Q: The target is a phage tail assembly protein from Enterobacterales: MMTETMKASGTLALGVEYNGEMHRDYVLRLPTVGDEIDASDADVPDSGFGVALMAACLEKLGTIPKENLTYDLLRGLLSEDYEQLRVARDELKKKLKPESGAGGTSDTPASGSGDTATATKTSGR

The starting binder is a nanobody: QLQLVESGGGLVQAGGSMRLSCAASRNIIGFKLGWHRQAPGKQRELVAKIFADRPRYADSVKGRFTISRDNTKNTVYLQMNSLKVEDTAVYYCAALDISTEEVYWGQGTQVTVSS

This is the structural model for those sequences.
Amino acid sequence: MMTETMKASGTLALGVEYNGEMHRDYVLRLPTVGDEIDASDADVPDSGFGVALMAACLEKLGTIPKENLTYDLLRGLLSEDYEQLRVARDELKKKLKPESGAGGTSDTPASGSGDTATATKTSGR
Amino acid sequence: QLQLVESGGGLVQAGGSMRLSCAASRNIIGFKLGWHRQAPGKQRELVAKIFADRPRYADSVKGRFTISRDNTKNTVYLQMNSLKVEDTAVYYCAALDISTEEVYWGQGTQVTVSS
């Protein structure tokens, strides 16, 4: 069976409310350079870059119109649901590498703690 | 991990110029880089950012400030001209790793503009 080669799909645990309904079924793709530029240009804090980029990567979330899949909407996700999206995208990213099929490059998102010195590490959500 | 160290701050008269530098501990290619500032009692605000060789500026500094970077020196700069008392703040360098979505901050450098 042939599946969509560069998309990931699944169902969130809670999802987000939109127009009185909970929307849980997603389809996402990998970001393009244009998506990165647009997320970088957006009026969001740098700590929100990841959420803005994920909003651009979502092709579907339930029946929400694509133009309403925004940073502000995704800020309402449970952190566990957002983590599910990030894991799904990372797994999709692994398929780009022309490796022998041994994965193990991407892991769980880094925590926002443990760094010292002159820089402060902040994870995007 | 990425460390950022700002330098170049100090005291300057209104109308003067100053250049801030931010040295990164490693390669900054693929990062979004920026300068933020925080005046006493105010929230930290974006001053300038640069990604994919596209600089962007807060309205309050357009035409007066220029962000640039030198990838071979792992350094980002903020050239500040026509300084105003209102530009007085602690200035922070920030870097966003696009691939990991991690954000790094420097410790800040004080800029004081006297009238």

Where do they meet?

A: All structures and binding outcomes here are computed rather than measured. The nanobody sits on a largely helical surface, where the target's acidic Glu36, Asp41 and Asp46 lie among its hydrophobic Ile37 and Phe49. Numbering runs sequentially along each chain, not by an antibody scheme. Each variant is compared with its parent, the best design so far.

Q: Does the binder gain from tyrosine in place of Phe51, lysine in place of Arg54 and isoleucine in place of Val103?

A: No, predicted binding falls sharply. In the parent's CDR2, Phe51 rests against target Glu36, Ile37 and Ser40, and Arg54 forms a salt bridge with target Asp41. In CDR3, Val103 touches target Asp46. The mutations are conservative, but the variant cannot be placed reliably, so contacts do not explain the loss.

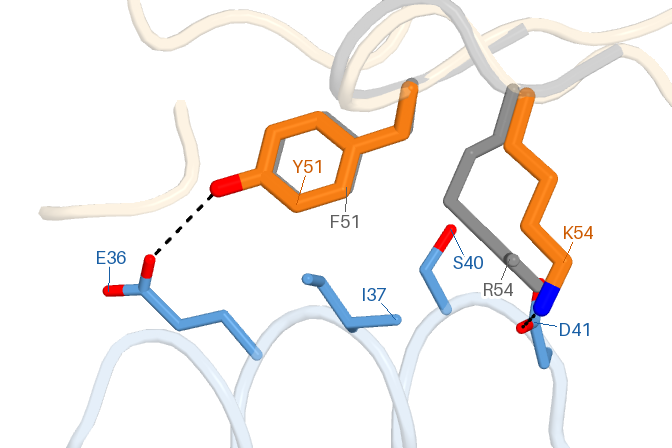
Tyrosine in place of Phe51 and lysine in place of Arg54, with old side chains gray, new ones orange, and target Glu36, Ile37, Ser40 and Asp41 blue. Throughout, dashed lines are the polar contacts of just the one model drawn; the text follows the consensus of the predictions, so the two can differ.

Q: Should I expect binding to change with lysine in place of Arg56, leucine in place of Glu101, isoleucine in place of Val103 and asparagine in place of Tyr104?

A: Yes, it is predicted to become much worse. No dependable pose emerges. Losing the salt bridge from Glu101 to target Arg89, or disturbing that from Arg56 to target Asp41, may contribute. Tyr104 has no steady contact to lose.

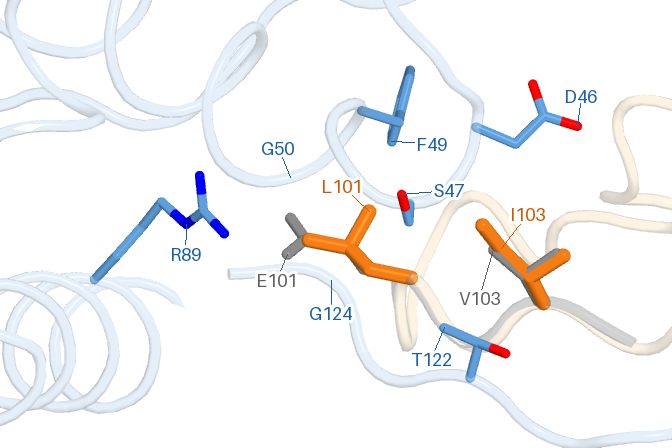
Leucine in place of Glu101 and isoleucine in place of Val103, overlaid on the parent's pose with target Asp46, Phe49, Gly50 and Arg89.

Q: Tyrosine in place of Phe51, alanine in place of Ser99 and phenylalanine in place of Glu101 would impair recognition. True?

A: Not true; predicted recognition improves, and this becomes the parent. In a shifted pose, Phe101 gives up the salt bridge but lies against target Phe49, Gly50, Leu53 and Arg89, a largely nonpolar patch that plausibly suits a ring. Tyr51 keeps the old packing and adds a hydrogen bond to target Glu36, while Ala99 loses only a glancing contact. No mutation can be credited alone.

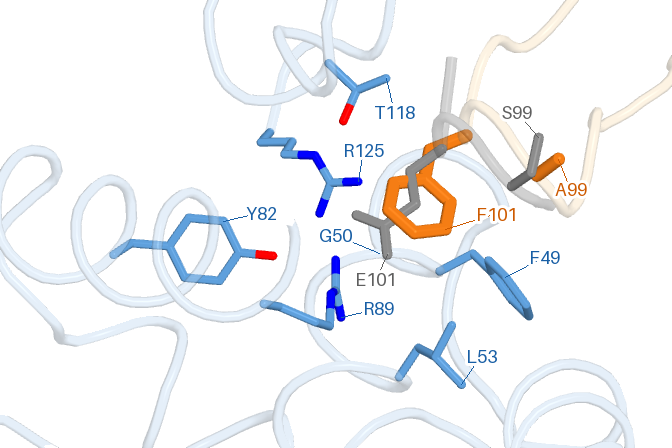
Phenylalanine in place of Glu101 and alanine in place of Ser99, with target Phe49, Gly50, Leu53 and Arg89.

Q: Which way, if any, does binding move with histidine in place of Lys32, leucine in place of Phe101 and aspartate in place of Glu102?

A: Steeply downward, by prediction. The parent's Lys32, in CDR1, pairs with target Asp46 and hydrogen-bonds to the backbone of target Ser40. A mostly neutral histidine may lose that pairing, and leucine may cover less than Phe101, but the variant's placement is too uncertain to tell.

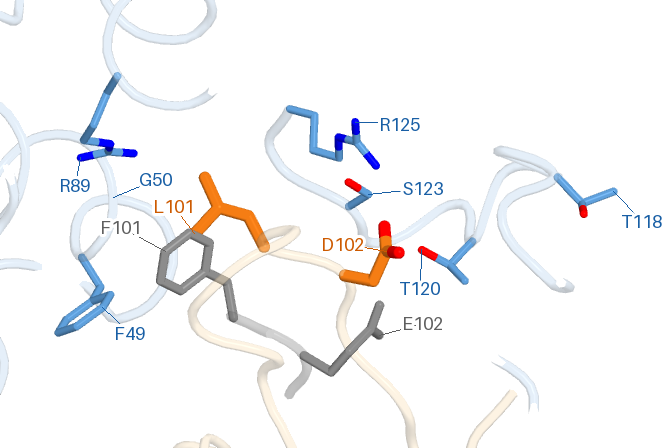
Leucine in place of Phe101 and aspartate in place of Glu102, with target Phe49, Gly50 and Arg89.

Q: Would asparagine in place of Arg56 and lysine in place of Glu102 make binding weaker or stronger?

A: Much weaker, the prediction says. Arg56's salt bridge to target Asp41 gives way to an asparagine that only grazes the surface. The binder shifts, and Lys32 loses its hydrogen bond to target Ser40. Binder position 102 makes no steady contact either way, though its charge reversal could still matter.

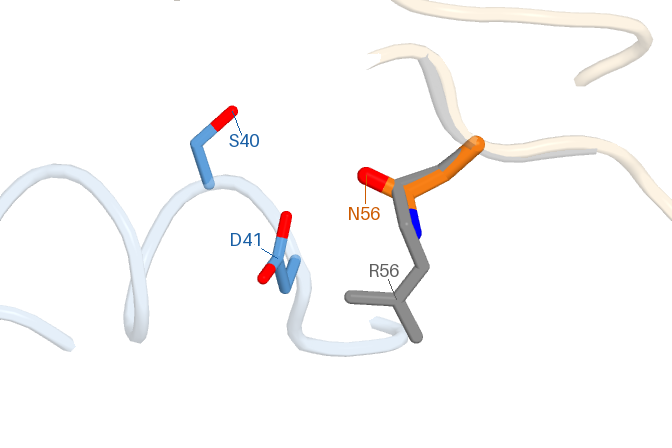
Asparagine in place of Arg56, with target Ser40 and Asp41 and the parent overlaid on the new pose.

Q: Imagine glutamate in place of Phe101, aspartate in place of Glu102 and isoleucine in place of Val103. How would affinity compare?

A: Predicted affinity is far lower. Glu101 forms salt bridges with target Arg86 and Arg89, but the ring's contacts with target Phe49 and Leu53 disappear. Ile103 adds contact with target Ser47, and Asp102 finds no partner. The charge pairs seem not to repay the lost packing.

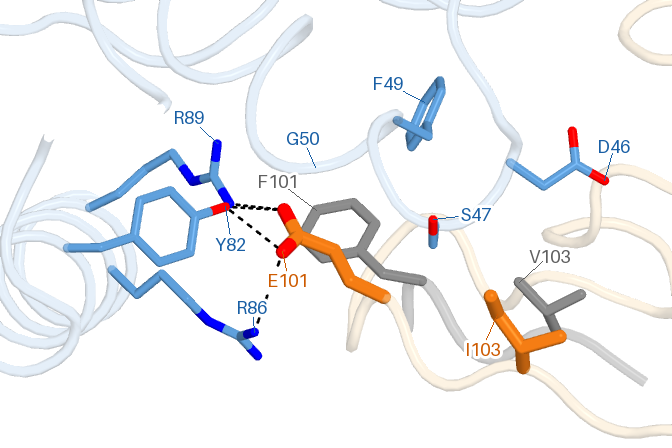
Glutamate in place of Phe101 and isoleucine in place of Val103, with target Asp46, Ser47, Phe49, Arg86 and Arg89.

Q: Is a variant with tyrosine in place of Glu102 and asparagine in place of Val103 a gain for binding?

A: No, it is a large predicted loss. Polar asparagine may be a poor substitute for Val103 against target Asp46, but without a trustworthy pose the cause stays open.

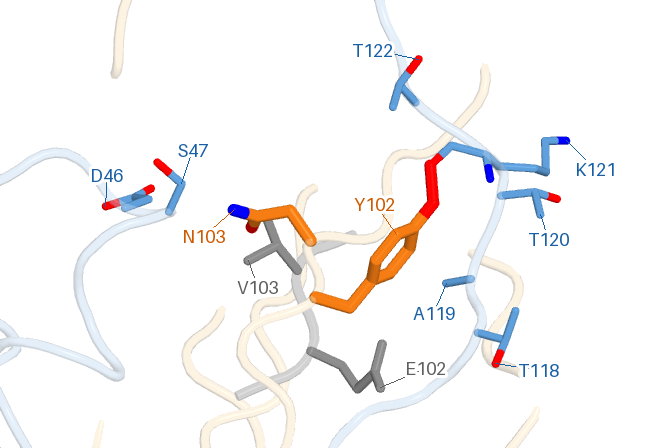
Tyrosine in place of Glu102 and asparagine in place of Val103, with target Asp46, Ser47, Lys121 and Thr122.

Q: Would glutamine in place of Lys32 and leucine in place of Ala52 leave binding intact or change it?

A: Change it for the better, as modelled, and both carry forward. The pose shifts, and Gln32 hydrogen-bonds to target Ser40 and Asp46, so a positive charge appears unnecessary there. Leu52 touches target Ile37 as alanine does, perhaps burying more nonpolar surface. Their contributions cannot be separated.

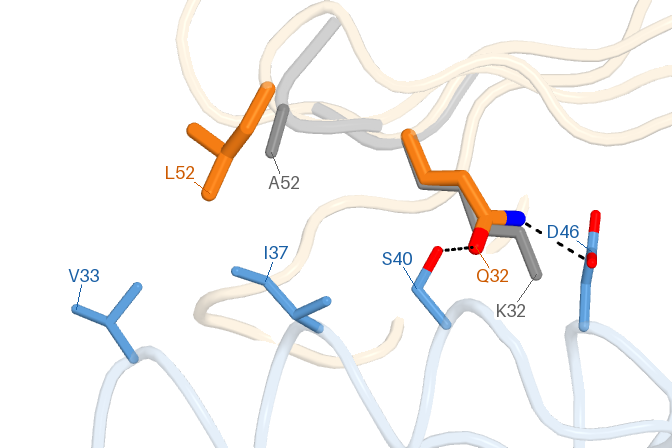
Glutamine in place of Lys32 and leucine in place of Ala52, with target Val33, Ile37, Ser40 and Asp46.

Q: Lysine in place of Arg54, histidine in place of Arg56, aspartate in place of Glu102 and isoleucine in place of Val103 would impair recognition. True?

A: Not true; computed recognition improves, making this the parent. Both arginine salt bridges to target Asp41 go, but Lys54 lies against target Ile37 and Asp41, and His56 hydrogen-bonds to target Asp41 and Asp43. As the binder shifts, its Lys49 reaches the backbone of target Val44.

CDR3 also engages a target strand: Asp102 pairs with target Lys121, and Ile103 makes a backbone-to-backbone hydrogen bond with target Thr122. Three of these mutations also occur in earlier losing variants, so their value may depend on the surrounding sequence.

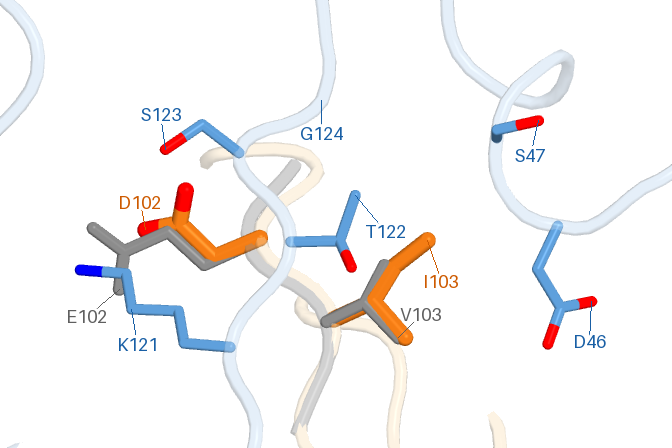
Isoleucine in place of Val103 and aspartate in place of Glu102, with target Asp46, Ser47, Lys121 and Thr122 and the parent overlaid on the new pose.

Q: Where does binding go with asparagine in place of Lys49, arginine in place of Lys54, glutamate in place of Phe101 and serine in place of Tyr104?

A: Far downward, in the prediction. Lys49 hydrogen-bonds to the target backbone at Ser40, Ala42 and Val44, whereas the shorter asparagine bonds to target Asp46. Glu101 pairs with target arginines but loses Phe101's packing and its backbone bond to target Gly124. Arg54 regains its salt bridge, apparently without compensating, and Ser104 gives up only a faint contact.

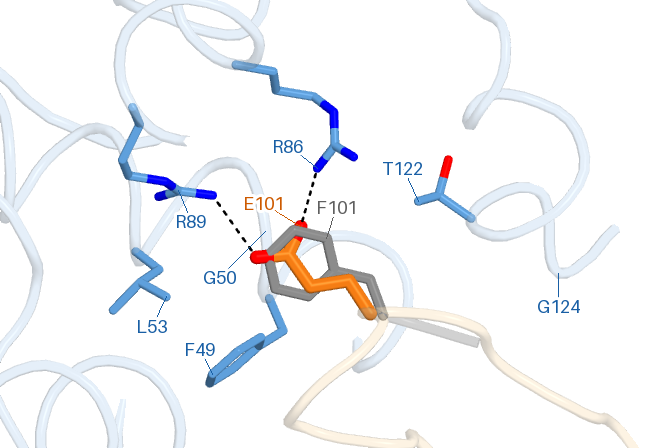
Glutamate in place of Phe101, with target Phe49, Leu53, Arg86, Arg89 and Gly124.

Q: Is binding weaker or stronger with alanine in place of Leu52, arginine in place of Lys54, glutamate in place of Phe101 and valine in place of Ile103?

A: It is expected to be much weaker. Ala52 and Arg54 still touch target Ile37, but CDR3 loses its backbone bonds to target Thr122 and Gly124. Lys49 and His56 also lose hydrogen bonds, suggesting that the disturbance spreads across the interface.

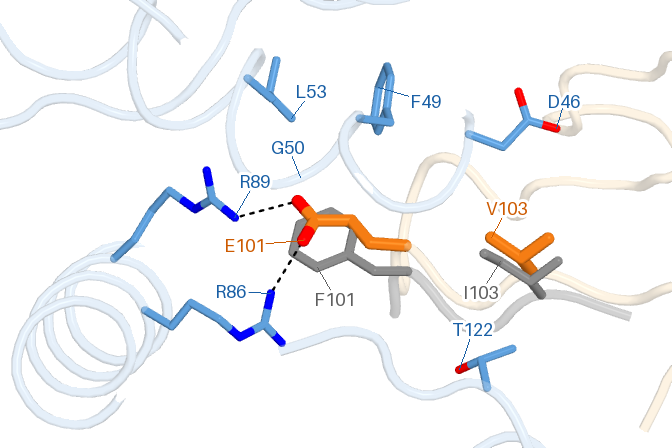
Glutamate in place of Phe101 and valine in place of Ile103, with target Phe49, Leu53, Arg86, Arg89 and Thr122.

Q: Suppose the only differences are arginine in place of Gln32, phenylalanine in place of Tyr51 and arginine in place of Lys54. How does affinity compare?

A: Modelled affinity is much lower. The arginines form salt bridges with target Asp46 and Asp41, but Phe51 lacks the hydroxyl to bond with target Glu36. In the altered pose, Lys49 loses its hydrogen bond to target Val44, and His56 those to target Asp41. Matching charges seems insufficient on this acidic surface.

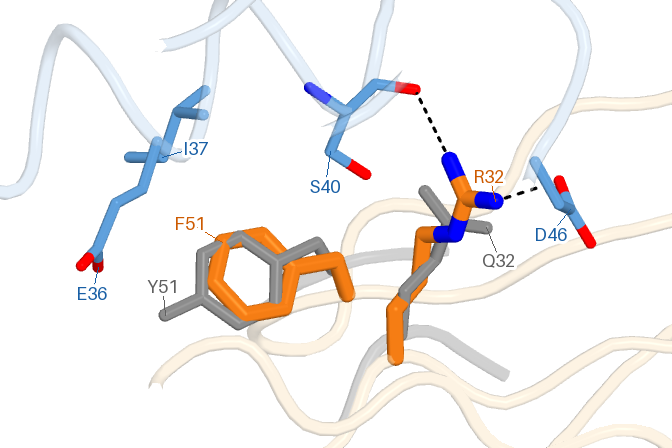
Phenylalanine in place of Tyr51 and arginine in place of Gln32, with target Glu36, Ile37, Ser40 and Asp46.

Q: Does binding gain from just glutamate in place of Phe101 and valine in place of Ile103?

A: No, the computed loss is large. Glu101 pairs with target Arg89 and still touches target Phe49 and Gly50, but the two positions lose hold of target Leu53, Thr122 and Gly124. This isolates the pair as important, though not either member.

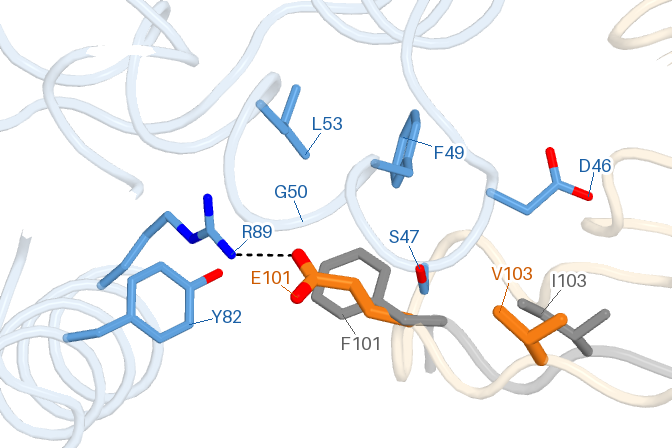
Glutamate in place of Phe101 and valine in place of Ile103, with target Asp46, Phe49, Gly50, Leu53 and Arg89.

Q: Should binding hold or change with aspartate in place of Tyr51, tyrosine in place of Pro55, arginine in place of Ala94 and methionine in place of Phe101?

A: It is predicted to change greatly for the worse. No reliable pose shows why. Asp51 might be repelled by target Glu36, and bulky replacements for Pro55 and Ala94, which only brush the target, might crowd the interface. The Phe101 ring is gone too.

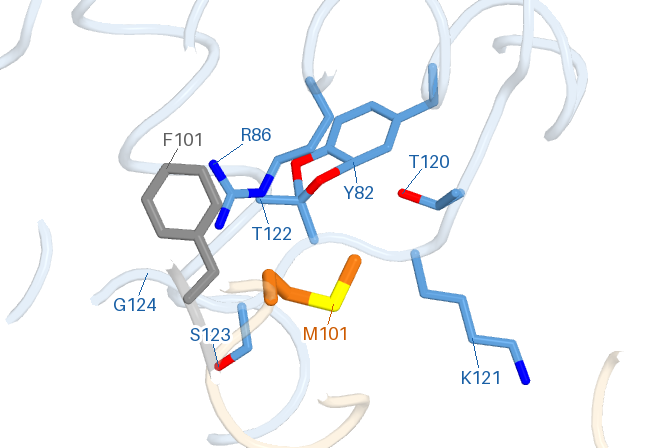
Methionine in place of Phe101, with target Tyr82, Arg86, Thr122 and Gly124.

Q: Tyrosine in place of Leu52, arginine in place of Lys54, glutamine in place of Phe101 and histidine in place of Ile103 would impair recognition. True?

A: True, and severely, according to the prediction. Leu52, Phe101 and Ile103 all supply nonpolar packing in the parent. More polar, differently shaped replacements may fit poorly, although the variant's own contacts cannot be assigned with confidence.

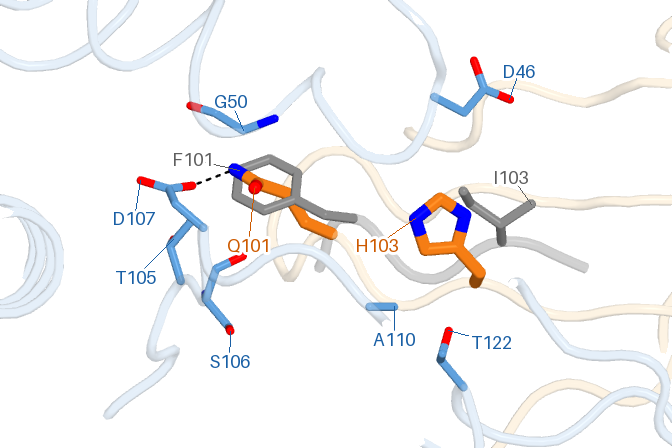
Glutamine in place of Phe101 and histidine in place of Ile103, with target Asp46, Gly50 and Thr122.

Q: In what direction, if any, would arginine in place of His56, glutamate in place of Phe101 and threonine in place of Ile103 move binding?

A: Sharply downward, as computed. Arg56 pairs with target Asp43, and Glu101 with target Arg86 and Arg89. However, Thr103 makes no lasting contact, Glu101 misses target Leu53 and Gly124, and Lys49 loses backbone bonds to target Ala42 and Val44. Again, new salt bridges appear not to replace a close fit.

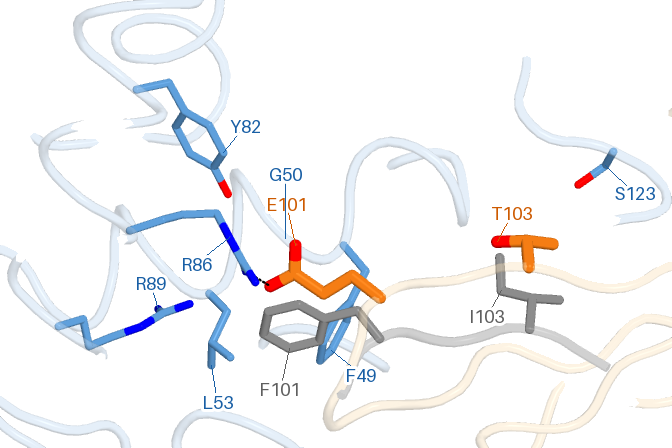
Glutamate in place of Phe101 and threonine in place of Ile103, with target Phe49, Leu53, Arg86 and Arg89.

Q: Which design is best overall?

A: The one carrying Gln32, Tyr51, Leu52, Lys54, His56, Ala99, Phe101, Asp102 and Ile103. Its interface is confidently modelled, and it is predicted to bind far better than the start: QLQLVESGGGLVQAGGSMRLSCAASRNIIGFQLGWHRQAPGKQRELVAKIYLDKPHYADSVKGRFTISRDNTKNTVYLQMNSLKVEDTAVYYCAALDIATFDIYWGQGTQVTVSS

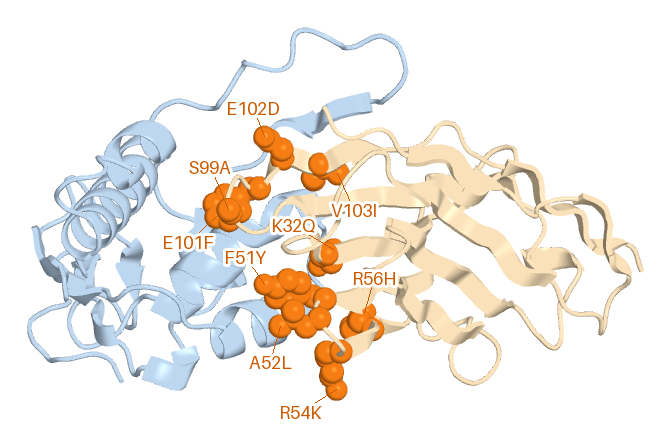
The final complex, with the target pale blue, the binder pale orange and side chains that differ from the start as orange spheres.

Q: What does this target want from a binder?

A: In CDR3, the predictions favor an aromatic ring at 101 against target Phe49, Gly50 and Leu53, alongside the binder's nonpolar Leu96 and Ile98. They also favor aspartate at 102 facing target Lys121 and isoleucine at 103, with backbone bonds to target Thr122 and Gly124.

Around target Ile37 and its acidic neighbors, they favor packing from Tyr51, Leu52 and Lys54, plus well-placed hydrogen-bond donors: Gln32, the Tyr51 hydroxyl, His56 and the long Lys49 reaching the target backbone.

They disfavor giving up the ring at 101, putting polar side chains at 103, and adding salt bridges at the expense of packing and hydrogen bonds. Since the mutations come in groups, the combination is better supported than any single choice.